Student: The target is a bacterial DUF4258 domain-containing protein, with this sequence: MTERKISAHARAQAARRGIDEATLTRIAEQPEQVVEVRPGREVRQSRIQDPTEGKGYLVRVFVDIDAGQETVITVYKTSKIAKYWRAS

The starting binder is a nanobody, with this sequence: EVQLVESGGGVVQPGGSLRLSCAASGFTFRIHDMAWYRQAAGIERELIASIYRDGTTKYVDSVKGRFTISRDNSENTMYLQMNSLRAEDTGLYYCAREKTYGSRENYWGQGTLVTVSS

Computed backbone of the complex, before any changes:
Amino acid sequence: MTERKISAHARAQAARRGIDEATLTRIAEQPEQVVEVRPGREVRQSRIQDPTEGKGYLVRVFVDIDAGQETVITVYKTSKIAKYWRAS
Amino acid sequence: EVQLVESGGGVVQPGGSLRLSCAASGFTFRIHDMAWYRQAAGIERELIASIYRDGTTKYVDSVKGRFTISRDNSENTMYLQMNSLRAEDTGLYYCAREKTYGSRENYWGQGTLVTVSS
Repeated sequence: MTERKISAHARAQAARRGIDEATLTRIAEQPEQVVEVRPGREVRQSRIQDPTEGKGYLVRVFVDIDAGQETVITVYKTSKIAKYWRAS
Repeated sequence: EVQLVESGGGVVQPGGSLRLSCAASGFTFRIHDMAWYRQAAGIERELIASIYRDGTTKYVDSVKGRFTISRDNSENTMYLQMNSLRAEDTGLYYCAREKTYGSRENYWGQGTLVTVSS
């Protein structure tokens, strides 16, 4: 029902990094931060607690928007939160 | 392409009311902060009301209690209900998508004119 597509590359990257589709979808729909790369491309990112390690991660979901269609083009997961987290 | 189209401006007597609308397209409306600005002749465009993606609102003192900003995420539309209008409210009212991290500027509409005259 969503207007959002997930590219094959993004699915592969999510699987490789242990990011399930529910988490990917939640971040794409309700990100903590939105960072514009350029008109029509943005990063939607949220901090996620890893229940197995007790550590936090930042999941960065790259989204293209064209004519109302959203495409998740890739995803990135990092423990280096401070590098990418934007202070207000 | 990001587009913001304002409507609802017009001529009204002091004490009157107007409701402005801003139809948004070309971006995911529900996850962006939005605002209304106004510009009177000879003055820089000024922020008057903000609505954040979580629904939180903020107003400058000169409009607090008289204006209400709102949004309808299902219609990709932001509103400004203006009550108890005064002559000093006259100006061009702009819809804005507030700049985010990485953006250089706000995105702006064309403006809709509000004239409050007796």

Which part of the target matters here?

Tutor: The site includes a strand stretch with Val34, Val35 and Glu36, further strand residues such as Glu42 and Arg44, the helix residue Glu29, and loop residues including Pro31, Ala67 and Arg86. Numbering runs sequentially along each chain, with no antibody scheme. All structures and binding effects here are computed, and only experiments could confirm them.

Each mutant is compared with the reference, the best design so far. At first that is the starting nanobody, which has no reliable predicted position on the target.

Student: What does changing the binder's tyrosine 101 to alanine do to affinity?

Tutor: It reduces the predicted affinity. The mutation removes an aromatic ring from CDR3, the third binding loop, but neither version docks convincingly, so contacts cannot explain the loss.

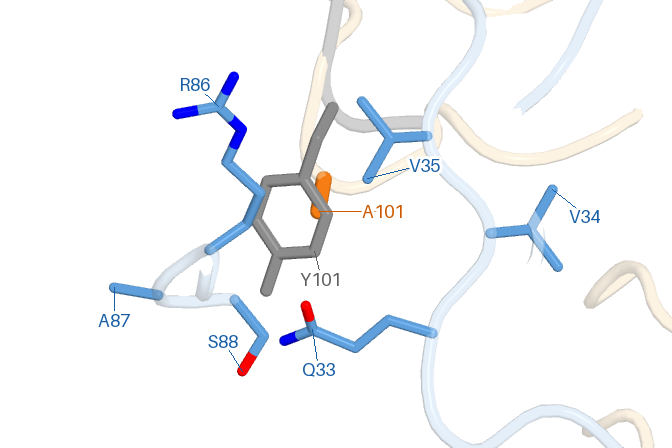
Tyrosine 101 to alanine, with the old side chain gray, the new one orange, and target residues including Val35 and Arg86 blue. Dashes in these pictures mark polar contacts in a single prediction; some don't hold up in repeat predictions, and the text doesn't count them.

Student: True or false: arginine 53 to serine, threonine 100 to isoleucine and tyrosine 107 to leucine together would cost some binding.

Tutor: True, binding is predicted to fall. CDR2 gives up a positive charge and CDR3 two hydroxyl groups. The placement remains uncertain, and no single mutation can be blamed.

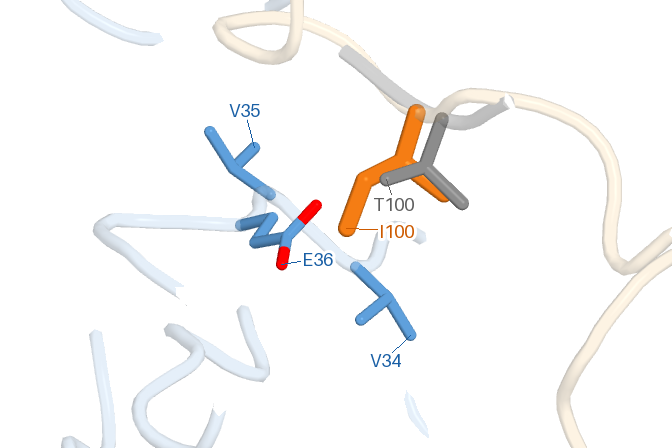
Threonine 100 to isoleucine, with target Val34, Val35 and Glu36.

Student: Characterise the effect of arginine 53 to histidine.

Tutor: Unfavourable: modelled binding suffers. A long, positive side chain in CDR2 becomes a shorter, mostly neutral ring. Without a trustworthy complex for either design, the cause stays open.

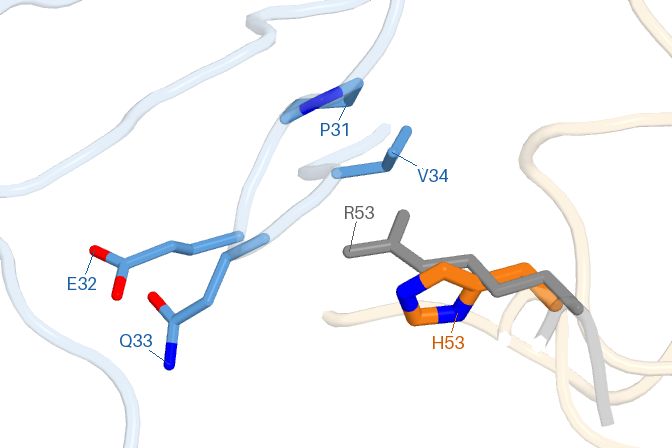
Arginine 53 to histidine, with target residues Pro31 through Val34.

Student: Is the binder worse after isoleucine 31 to tryptophan, histidine 32 to arginine and arginine 97 to serine?

Tutor: Yes, it is expected to bind worse. CDR1 gains bulk and charge while CDR3 loses a charge, and there is still no dependable interface to interpret. The starting design remains the reference.

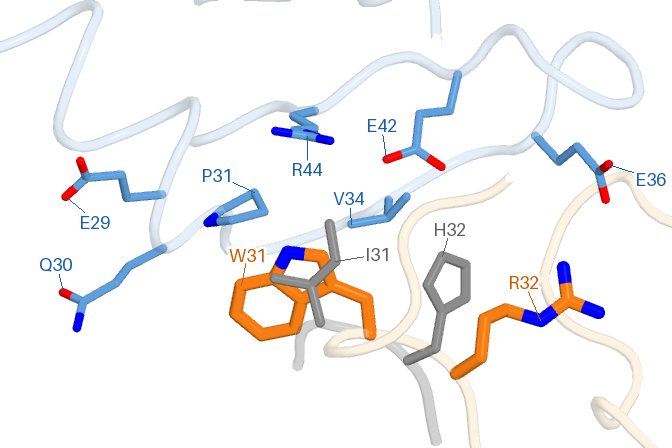
Isoleucine 31 to tryptophan and histidine 32 to arginine, with target Pro31, Val34, Glu42 and Arg44.

Student: Does threonine 28 to histidine give better affinity than the reference has?

Tutor: Yes, better predicted affinity, and the nanobody now takes a well-defined position. In CDR1, His28 hydrogen-bonds to the backbone of target Glu29 and rests against that residue and target Arg44. The ring plausibly offers a reach and a flat packing surface that threonine lacks. This mutant becomes the reference.

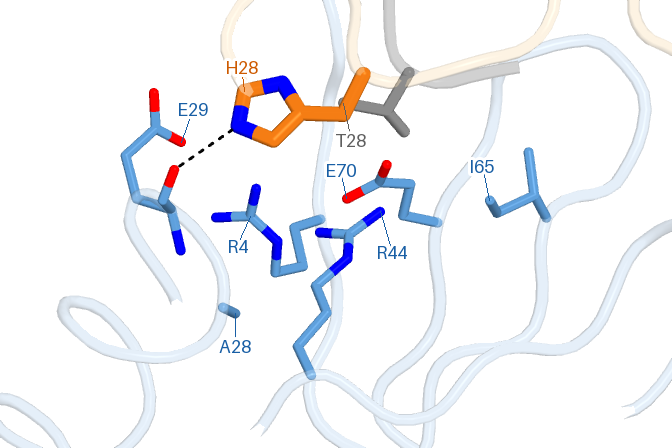
Threonine 28 to histidine, with target Arg4, Glu29 and Arg44.

Student: Identify the impact of threonine 100 to serine on binding strength.

Tutor: Computed binding strength is essentially unaffected. Either side chain at this CDR3 position only grazes target Val34 and Glu36, so threonine's extra methyl group seems to contribute little. The reference keeps Thr100.

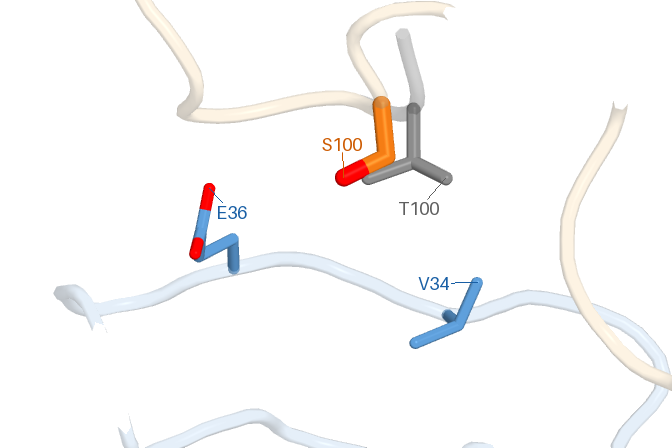
Threonine 100 to serine, with target Val34 and Glu36.

Student: What does arginine 53 to glutamate do to affinity?

Tutor: It sharply reduces the predicted affinity. The binder's Arg53 hydrogen-bonds to the backbone of target Pro31, whereas the mutant can no longer be placed reliably. Proline's backbone offers only an acceptor, its carbonyl, and glutamate has no donor to answer it. Repulsion from target Glu32 may add to the cost.

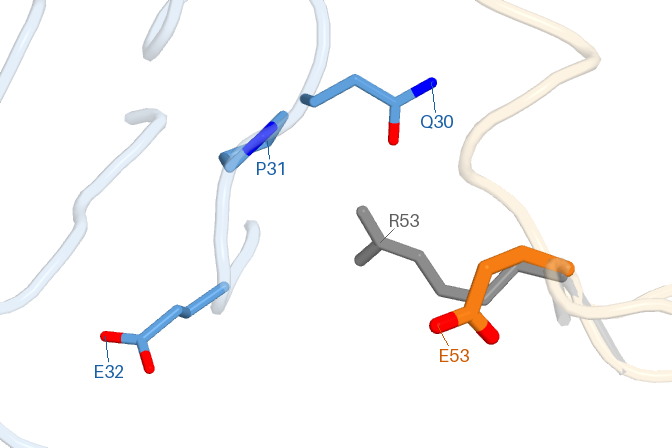
Arginine 53 to glutamate, laid onto the reference's pose, with target Gln30, Pro31 and Glu32.

Student: True or false: arginine 97 to tyrosine would cost some binding.

Tutor: True, and the predicted loss is large. Arg97 in CDR3 forms a salt bridge with target Glu36. Neutral tyrosine cannot supply that pairing, and the mutant has no clear binding mode, which suggests that the bridge anchors the loop.

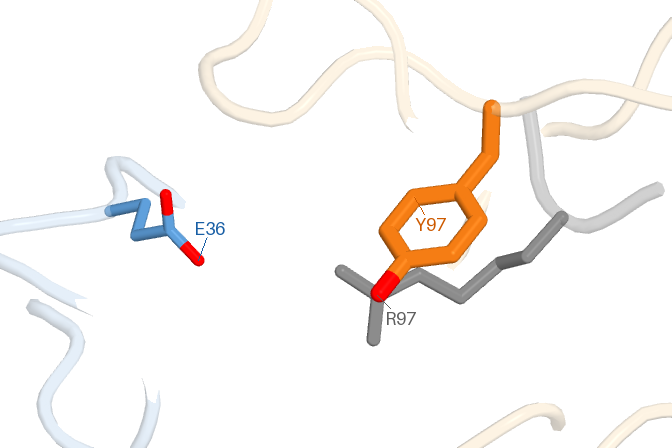
Arginine 97 to tyrosine, with target Glu36.

Student: Characterise the effect of threonine 100 to arginine.

Tutor: Unfavourable: computed binding suffers. The binder's Arg100 lies against target Val34, which threonine only brushes, but forms no salt bridge with nearby target Glu36. Confining a long, charged side chain without a partner may cost more than the packing returns.

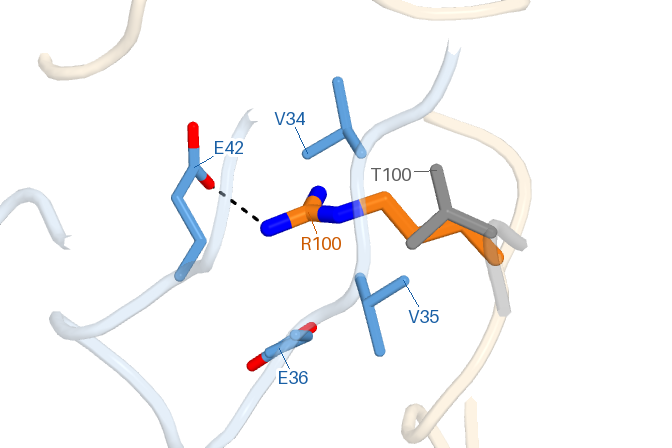
Threonine 100 to arginine, with target Val34, Glu36 and Glu42.

Student: Is the binder worse than the reference after tyrosine 101 to isoleucine?

Tutor: Yes, it is predicted to bind worse. The binder's Tyr101 contacts target Val35, Arg86, Ala87 and Ser88, and its backbone hydrogen-bonds to that of target Glu36. Isoleucine keeps the bond but packs only against Arg86. The lost contact could be responsible, or isoleucine's branched shape could fit poorly here.

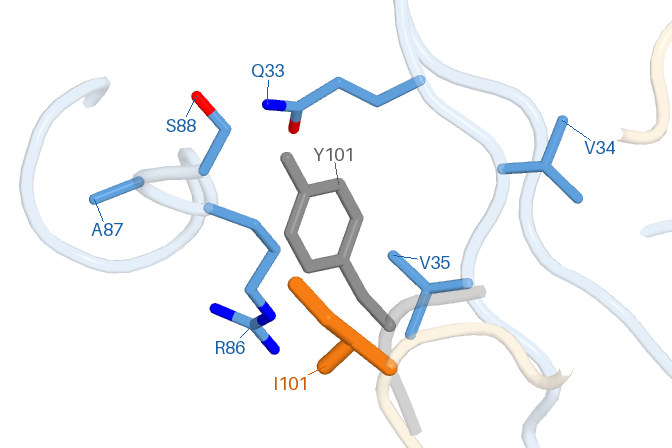
Tyrosine 101 to isoleucine, with target Val35, Arg86, Ala87 and Ser88.

Student: Do arginine 53 to serine, tyrosine 101 to arginine and serine 103 to isoleucine together give better affinity?

Tutor: No, far poorer predicted affinity, with no settled placement. They remove the side chains that hydrogen-bond to target Pro31 and Glu36, from positions 53 and 103 respectively, and replace the ring beside target Arg86 with a like charge. Any of these could hurt, and their shares cannot be separated.

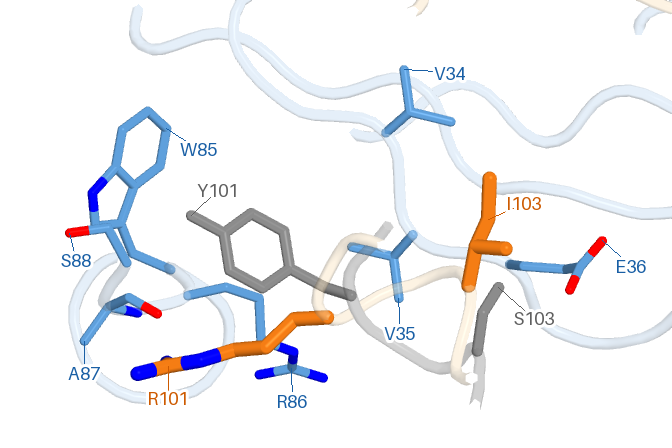
Tyrosine 101 to arginine and serine 103 to isoleucine, laid onto the reference's pose, with target Val35, Glu36 and Arg86.

Student: Identify the impact of glycine 26 to asparagine.

Tutor: Predicted binding strength increases. Gly26 in CDR1 scarcely reaches target Ile65, while asparagine settles against target Ala67. Elsewhere, the binder's Ser103 gains packing against target Glu36. Adding a side chain probably extends the interface to a loop that glycine cannot reach. Asn26 joins His28 in the reference.

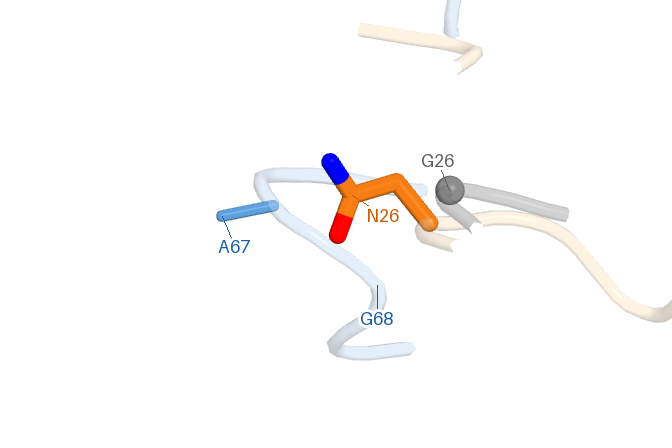
Glycine 26 to asparagine, with target Ala67 and Gly68.

Student: On this reference, what does tyrosine 101 to alanine do to affinity?

Tutor: It leaves predicted affinity about the same. Alanine still touches target Arg86 but loses the Val35 contact and the backbone bond to Glu36, and the binder's Ser103 loses its packing too. In exchange, the binder's His32 meets target Val34, while its Arg53 and Thr100 hydrogen-bond to the backbones of target Glu32 and Glu36, respectively. These shifts appear to balance. The same mutation is unfavourable in the starting design, so background matters. The reference stays as it is.

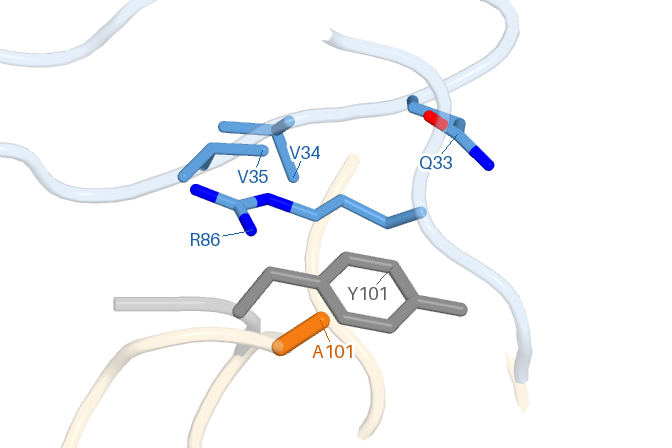
Tyrosine 101 to alanine, with target Val34, Val35 and Arg86.

Student: True or false: threonine 100 to valine would cost some binding.

Tutor: False; it is predicted to gain binding. In the current reference, Thr100 hydrogen-bonds to the backbone of target Val34. Valine trades that bond for packing against target Val35 and Glu36. It has nearly the same shape, with a methyl replacing the hydroxyl, so a compact, nonpolar group seems to suit this strand. Val100 is carried forward.

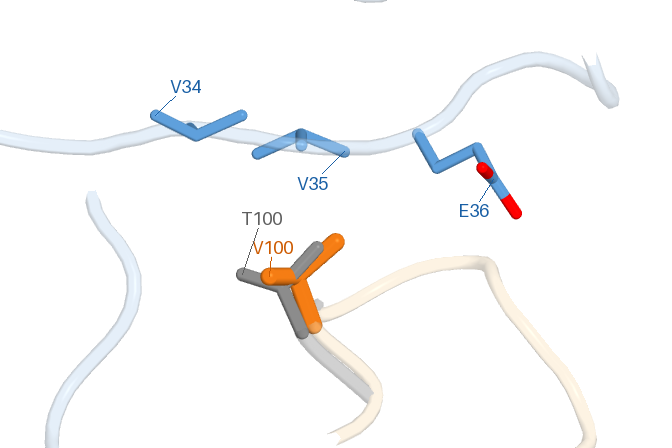
Threonine 100 to valine, with target Val34, Val35 and Glu36.

Student: Characterise the combined effect of histidine 32 to tyrosine, tyrosine 101 to alanine and serine 103 to alanine.

Tutor: Favourable: modelled binding improves. His32 in CDR1 only skims target Val34 and Glu42, whereas the longer tyrosine presses against the first and hydrogen-bonds to the second. In CDR3, Ala101 retains the contacts with target Val35 and Arg86 and the backbone bond to Glu36. The binder's Ala103 still packs against that glutamate, though its Tyr107 stops doing so. Tyr32 is a tempting explanation, but no mutant isolates it. All three mutations enter the reference.

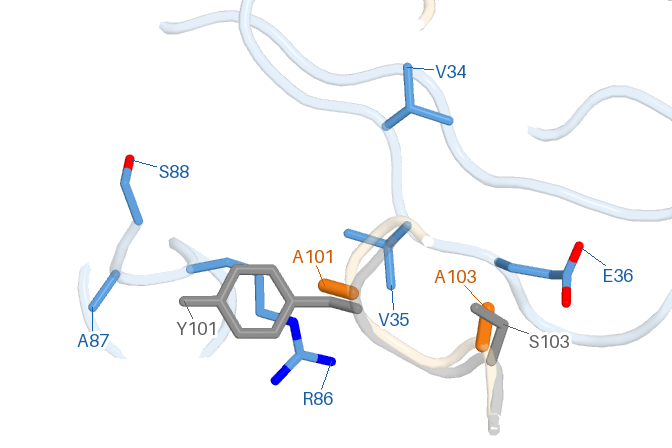
Tyrosine 101 to alanine and serine 103 to alanine, with target Val35, Glu36 and Arg86.

Student: Is the binder worse after histidine 28 to glutamine?

Tutor: Yes, it is expected to bind worse. His28 hydrogen-bonds to target Thr2 and the Glu29 backbone, and lies against Glu29 and Arg44. Glutamine keeps the backbone bond and exchanges the Thr2 bond for bonds to target Arg4 and Arg44, but loses the packing. The binder's Arg53 also gains a bond to the backbone of target Glu32. The ring's fit apparently outweighs these new hydrogen bonds, and His28 stays.

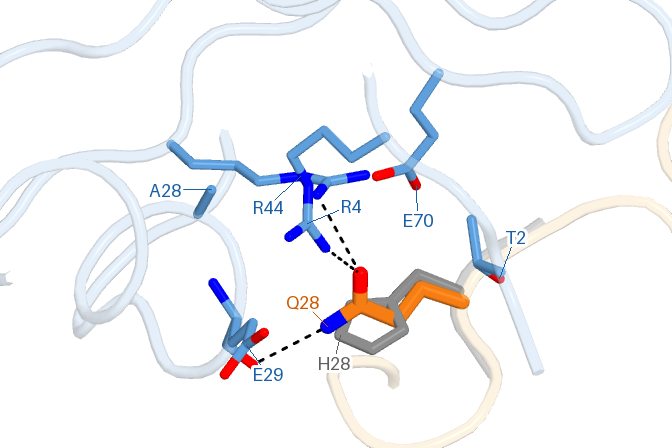
Histidine 28 to glutamine, with target Thr2, Arg4, Glu29 and Arg44.

Student: Do asparagine 26 to leucine, isoleucine 31 to tryptophan and valine 100 to phenylalanine give better affinity?

Tutor: No, much poorer predicted affinity, and the docking becomes uncertain. In the reference, Asn26 sits against target Ala67 and Gly68, Ile31 against target Pro31, Val34 and Arg44, and Val100 against target Val34 and Glu36. Two large rings may crowd the area around Val34, although the leucine could also contribute.

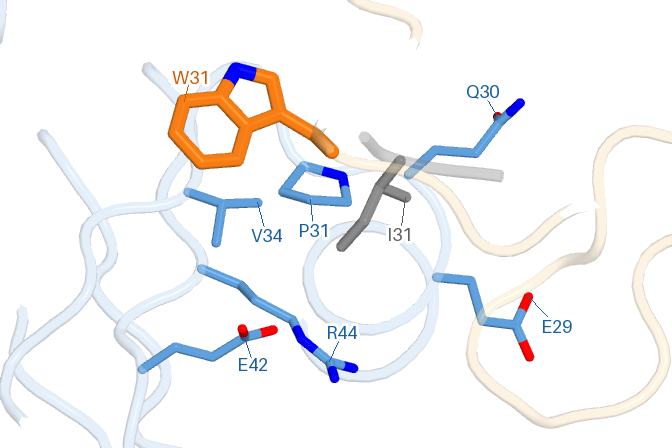
Isoleucine 31 to tryptophan, with target Pro31, Val34 and Arg44.

Student: Which design is best overall?

Tutor: The one carrying Asn26, His28, Tyr32, Val100, Ala101 and Ala103. It is predicted to bind far better than the starting nanobody, with a confidently modelled interface. Its sequence is: EVQLVESGGGVVQPGGSLRLSCAASNFHFRIYDMAWYRQAAGIERELIASIYRDGTTKYVDSVKGRFTISRDNSENTMYLQMNSLRAEDTGLYYCAREKVAGARENYWGQGTLVTVSS

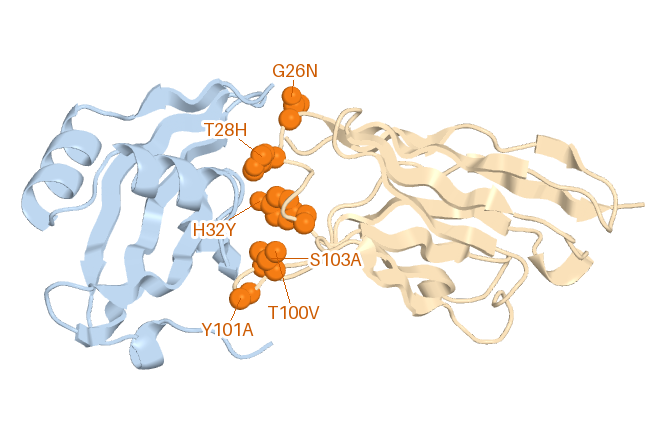
The whole final complex, with the target pale blue, the binder pale orange and the side chains that differ from the start as orange spheres.

Student: So what does this target want from a binder?

Tutor: The predictions favour close packing along the target's Val34 to Glu36 strand, flanked by polar anchors. In CDR1, that means histidine at 28, both packing and hydrogen-bonding at target Glu29, and asparagine at 26 to reach the target's Ala67 loop. The binder's Ile31 and Tyr32 cover target Val34, with the tyrosine also bonding to Glu42, though neither position is tested alone.

They also favour two binder arginines: Arg53 to donate a hydrogen bond to the target's Pro31 backbone, and Arg97 to pair with target Glu36, which also accepts a bond from the binder's Tyr107. Position 100 does best with compact, nonpolar valine. Alanine suffices at 101 and 103 in the final setting, where 101 holds the strand through its backbone.

The predictions argue against replacing either arginine, swapping His28 for glutamine, or putting arginine at 100 or isoleucine at 101. Large aromatic residues at 31 and 100 also look risky, though that evidence comes only from combined mutations.